Tuning a nanobody against a DUF4440 protein

A phenylalanine sits on a helix of the target, a DUF4440 domain-containing protein from Actinomycetes, its bulky ring set among glycines and leucines.

Target sequence: MTHPGAESARTLPTRARDVPAAFAERFNSGDARAVRELYEEGAVFVPESGAAVRGADAVARENAGFLGLGLPIAVRPRQVHVAGDVALLTVDWEIEGKASGTATDVVRRGEDGYWRYVIDSPFGGV

Starting nanobody: QVQLVESGGGLVQAGGSLRLSCAASGFSLGGNASAWFRRAPGKEREFVAAIIGASGFTFYTDSVKGRFTISRDHAKNTVSLQMNSLRPEDTAVYYCATLDTDTGTWYWGQGTRVTVSA

That residue is Phe66. The nanobody, numbered sequentially, meets it with Ile52, Phe57 and Phe59 of its CDR2 loop, while CDR3 lies along the same helix. Nothing here is measured in a lab: the structures are computed, and each effect is judged by how a model rates the interface. Each mutant is compared with the parent sequence, the best design so far.

What does S28N+G104M do? Prediction: the mutant scores above the parent sequence, and both substitutions are kept. Position 28 in CDR1 has no lasting contact either way. In CDR3, Met104 brushes target Ala64, Leu67 and Gly68 where glycine offers nothing, making it the likelier contributor, though neither is tested alone.

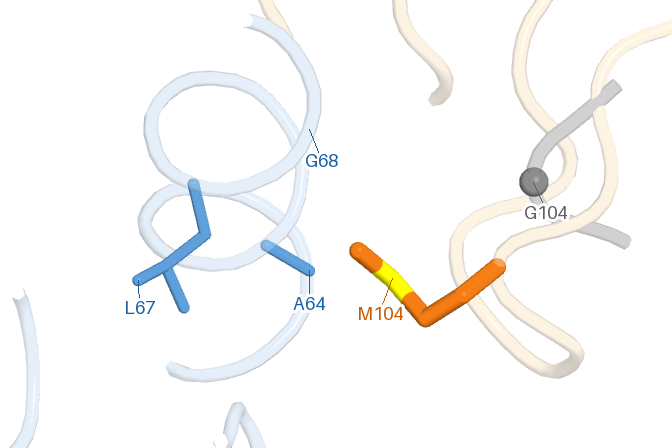
G104M beside target Ala64, Leu67 and Gly68, with the old residue gray, the new one orange and the target's residues blue. Throughout, dashed lines are the polar contacts of just the one model drawn; the description keeps to bonds found in a majority of the models.

Does A54V in CDR2 matter? Prediction: the ranking hardly moves, and the parent sequence stays. Valine adds contact with target Val53, but the hydrogen bond to target Glu62 comes from the backbone, which either residue supplies.

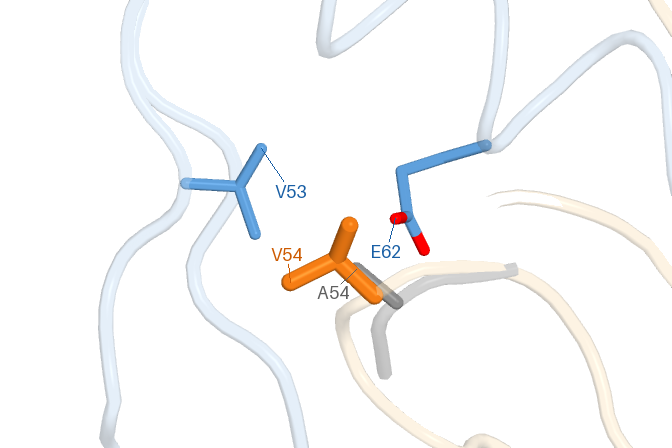
A54V with target Val53 and Glu62.

What about A54V+F59I+T101N? Prediction: the modelled interface improves, and all three carry forward. Ile59 keeps target Phe66 and Lys98 but gives up the ring's contacts with Leu69, Ile95 and Ala99. Asn101 in CDR3 trades contact with target Ala64 for a hydrogen bond to the Arg61 backbone. Val54 keeps its bond, and framework Lys65 gains bonds to the backbone of target Gly97 and Lys98. No substitution can take sole credit.

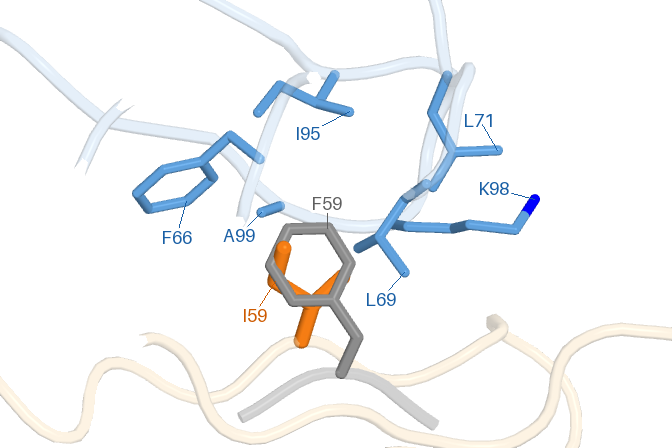
F59I with target Phe66, Leu69, Ile95, Lys98 and Ala99.

How does S55R+F57V fare in CDR2? Prediction: it ranks far lower. Arg55 still touches target Pro47 but loses serine's hydrogen bonds to Glu62. Val57 retains target Phe66 without reaching Ala99 or Phe123 as the ring does. Either loss could be responsible.

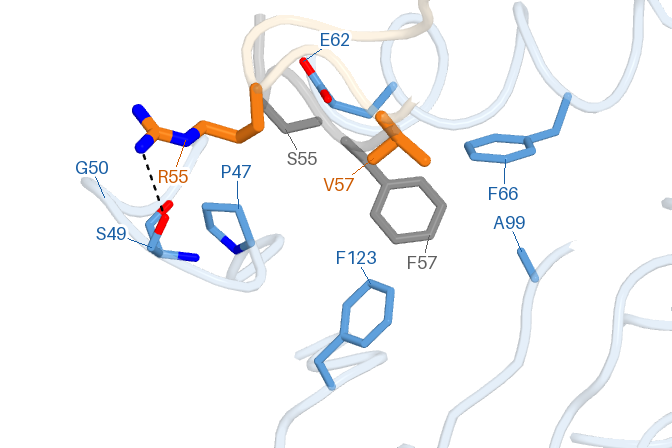
S55R+F57V with target Pro47, Glu62, Phe66, Ala99 and Phe123.

What follows from A50E+L99I+D102T? Prediction: the effect is negative. Position 50 in CDR2 shifts from target Leu69 to Gly65, plausibly putting a charge in nonpolar surroundings. In CDR3, Ile99 grazes the helix much as leucine does, while Thr102 gives up aspartate's salt bridge to target Arg61. Framework Lys65 also loses its contacts.

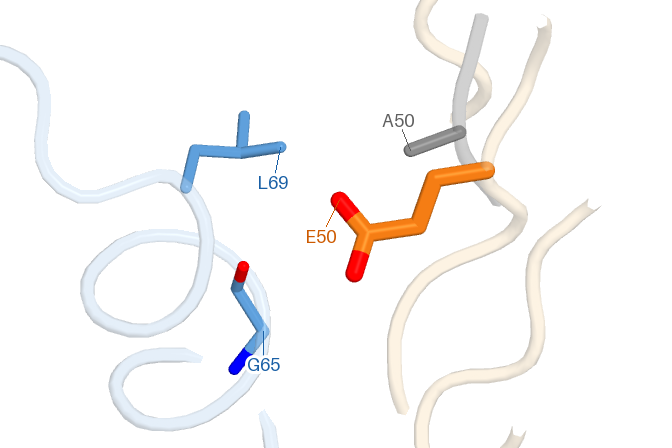
A50E with target Gly65 and Leu69.

Does V54I make a difference? Prediction: it scores about level with the parent sequence and is not kept. The backbone bond to target Glu62 persists, and the extra carbon finds no new partner.

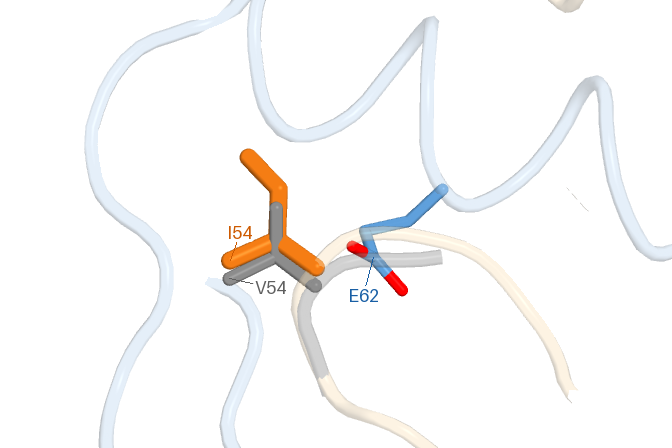
V54I with target Glu62.

And N32Y+L99S? Prediction: the modelled interface deteriorates sharply. Tyr32 in CDR1 loses asparagine's light touch on target Arg61. Leu99 skims target Ala64, Gly65 and Gly68, whereas serine reaches only Gly68, perhaps leaving this nonpolar patch poorly covered.

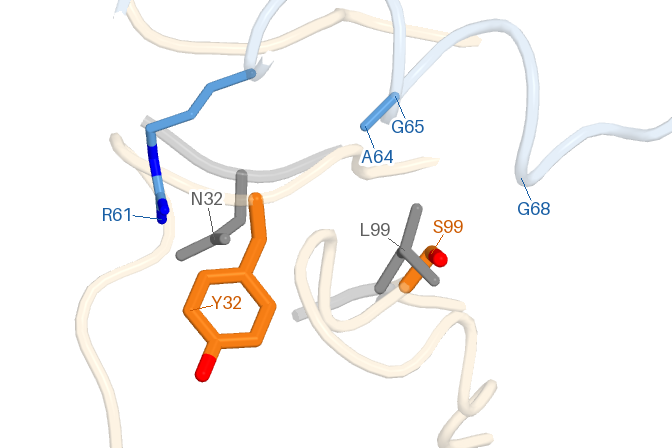
N32Y+L99S with target Arg61, Ala64, Gly65 and Gly68.

Where does G53A+L99G land? Prediction: far below the parent sequence. Gly99 has no stable contact with the helix. Ala53 in CDR2 brushes target Arg61 as well as Glu62, and binder Ser55 leaves target Pro47. Both lost cover at 99 and crowding at 53 are possible causes.

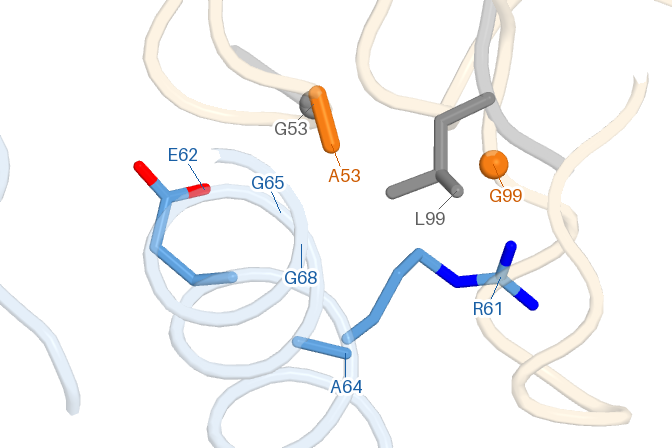
G53A+L99G with target Arg61, Glu62, Ala64, Gly65 and Gly68.

What happens with I59E? Prediction: this mutant is expected to be a much weaker binder. Glutamate touches target Lys98 without forming a salt bridge and loses Phe66. Framework Phe47 leaves target Lys98, and framework Lys65 loses its hydrogen bonds. Despite the nearby positive charge, this spot appears to prefer a hydrophobic side chain.

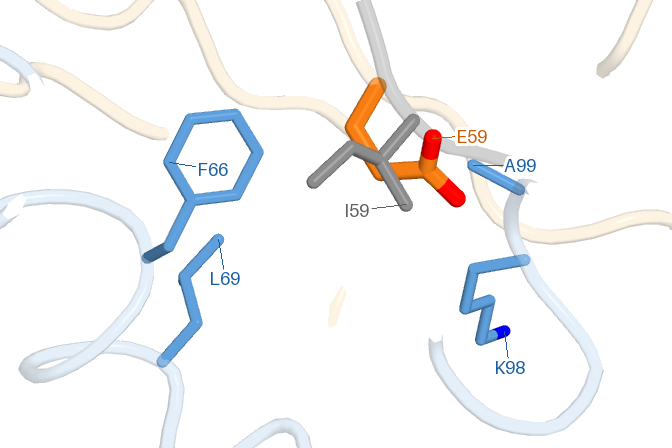
I59E with target Phe66, Leu69, Lys98 and Ala99.

How about S55N+W106N? Prediction: the effect is strongly negative. Asn55 exchanges target Pro47 and Glu62 for Gly50 and a bond to the Ala51 backbone. In CDR3, Trp106 covers target Gly68 and Leu69 and bonds to the Gly68 backbone, while asparagine merely grazes Gly68. Losing the broad ring is a plausible cause, though it is not isolated.

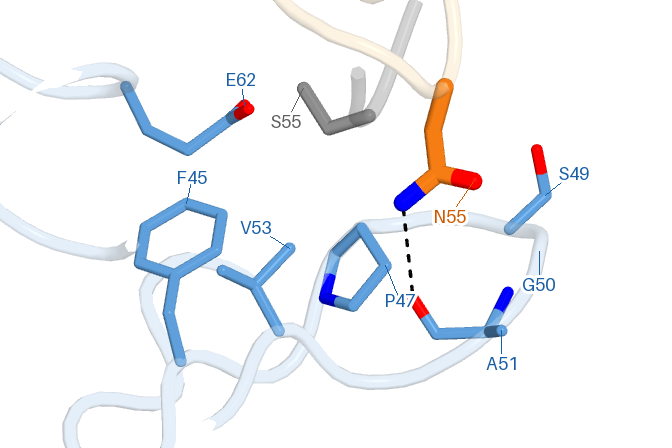
S55N with target Pro47, Gly50, Ala51 and Glu62.

What does S55H do alone? Prediction: the ranking is essentially unchanged, and Ser55 stays. Histidine loses the bonds to target Glu62 but rests against Pro47, Gly50 and Ala51 and bonds to the Ala51 backbone, apparently an even trade.

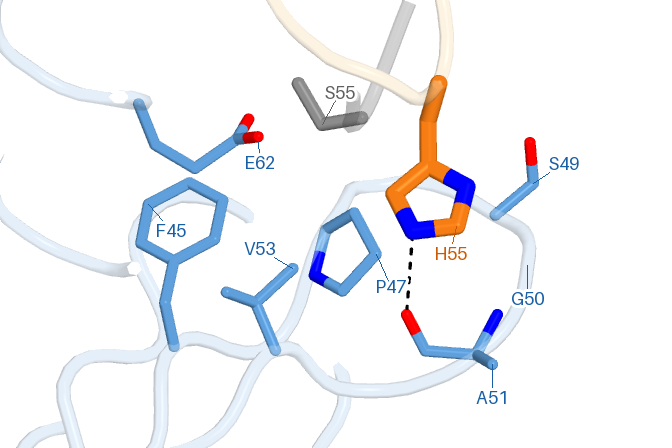
S55H with target Pro47, Gly50, Ala51 and Glu62.

And S55Y? Prediction: it roughly ties with the parent sequence, which is retained. Tyrosine makes the same trade as histidine, although framework Lys65 lets go of target Lys98. The bonds from position 55 to target Glu62 thus look replaceable, which casts more suspicion on F57V and W106N in the earlier pairs.

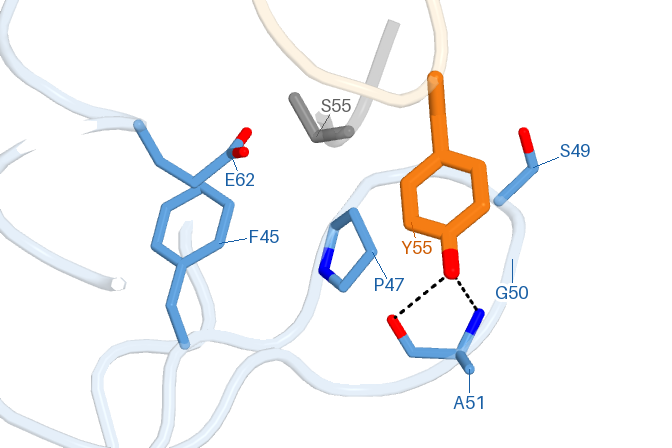
S55Y with target Pro47, Gly50, Ala51 and Glu62.

What comes of G53R+I59W? Prediction: it scores far below the parent sequence. Gly53 lies close to target Glu62, and Ile59 against target Phe66 and Lys98. Both replacements are much bulkier and may not fit, but the mutant cannot be placed reliably on the target, so no contacts explain the drop.

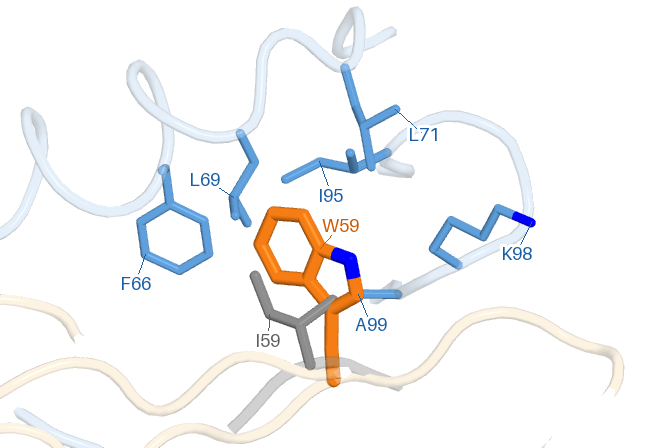
I59W with target Phe66, Leu69, Lys98 and Ala99.

How does N32H+I59F compare? Prediction: it ranks lower. His32 brushes target Arg61 as asparagine does. Phe59 adds target Leu69 and Leu71, yet binder Ala50 loses target Leu69 and binder Lys65 loses target Lys98. The ring may gain its contacts at its neighbours' expense, though histidine could also contribute.

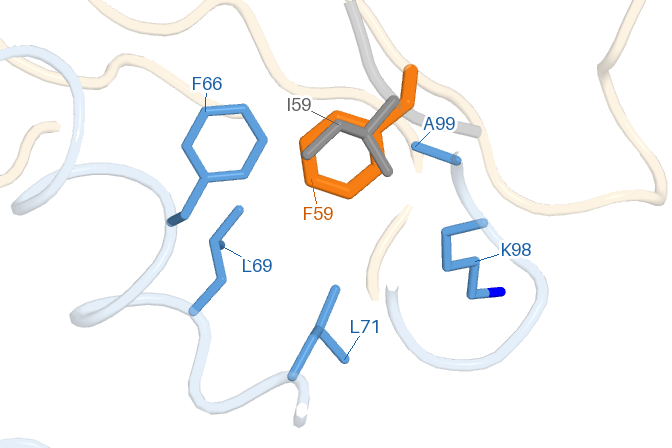
I59F with target Phe66, Leu69, Leu71 and Lys98.

What about V54A+I59F+L99M? Prediction: there is little net change, and the parent sequence stands. Ala54 keeps the backbone bond to target Glu62. Phe59 adds target Leu69, Leu71 and Ala99, while framework Lys65 stops resting on target Lys98. Met99 settles against target Ala64 and Gly68. Opposing effects could be cancelling.

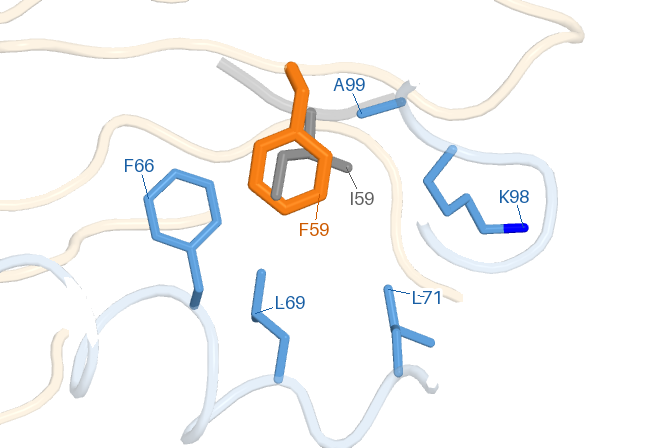
I59F with target Phe66, Leu69, Leu71, Lys98 and Ala99.

What does L99M do by itself? Prediction: the mutant is expected to be a stronger binder, and the substitution is kept. Where leucine only skims the helix, methionine lies against target Ala64 and Gly68, probably because its flexible, unbranched chain can follow the flat surface these small residues leave. This suggests that V54A+I59F offsets the gain in the previous mutant.

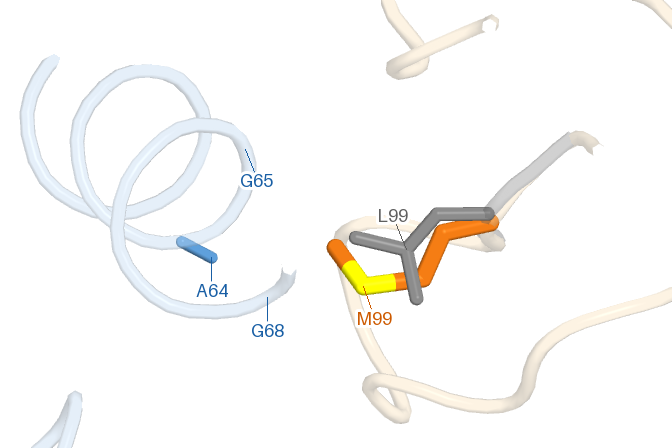
L99M with target Ala64, Gly65 and Gly68.

The best design overall carries S28N+A54V+F59I+L99M+T101N+G104M. It ranks far higher than the start, and its interface is predicted with confidence.

Final sequence: QVQLVESGGGLVQAGGSLRLSCAASGFNLGGNASAWFRRAPGKEREFVAAIIGVSGFTIYTDSVKGRFTISRDHAKNTVSLQMNSLRPEDTAVYYCATMDNDTMTWYWGQGTRVTVSA

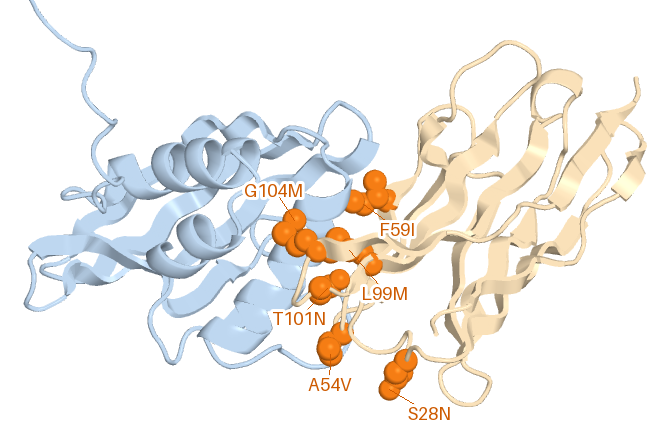
The final complex, with the target pale blue, the binder pale orange and side chains that differ from the start as orange spheres.

The predictions favor a binder that covers the target helix with hydrophobic side chains. Binder Ile52, Phe57 and Ile59 surround target Phe66, with a ring apparently useful at 57 and a medium aliphatic chain at 59. From CDR3, Met99, Met104 and Trp106 cover target Ala64, Leu67, Gly68 and Leu69. Methionine at 99 is the only gain shown in isolation.

Polar contacts line this patch in the favored design: binder Asn32, Asn101 and the acidic Asp102 meet target Arg61, Ser55 and the backbone of Val54 meet target Glu62, and framework Lys65 bonds to the backbone of target Gly97 and Lys98. There is latitude at binder position 54, which accepts alanine, valine or isoleucine, and at 55, which accepts serine, histidine or tyrosine.

The clearest thing to avoid is glutamate at binder position 59. On the weaker evidence of combined substitutions, the predictions also disfavor shrinking binder residues 57, 99 or 106, enlarging Gly53, putting a ring at 32 or a charge at 50, and removing the acid at 102.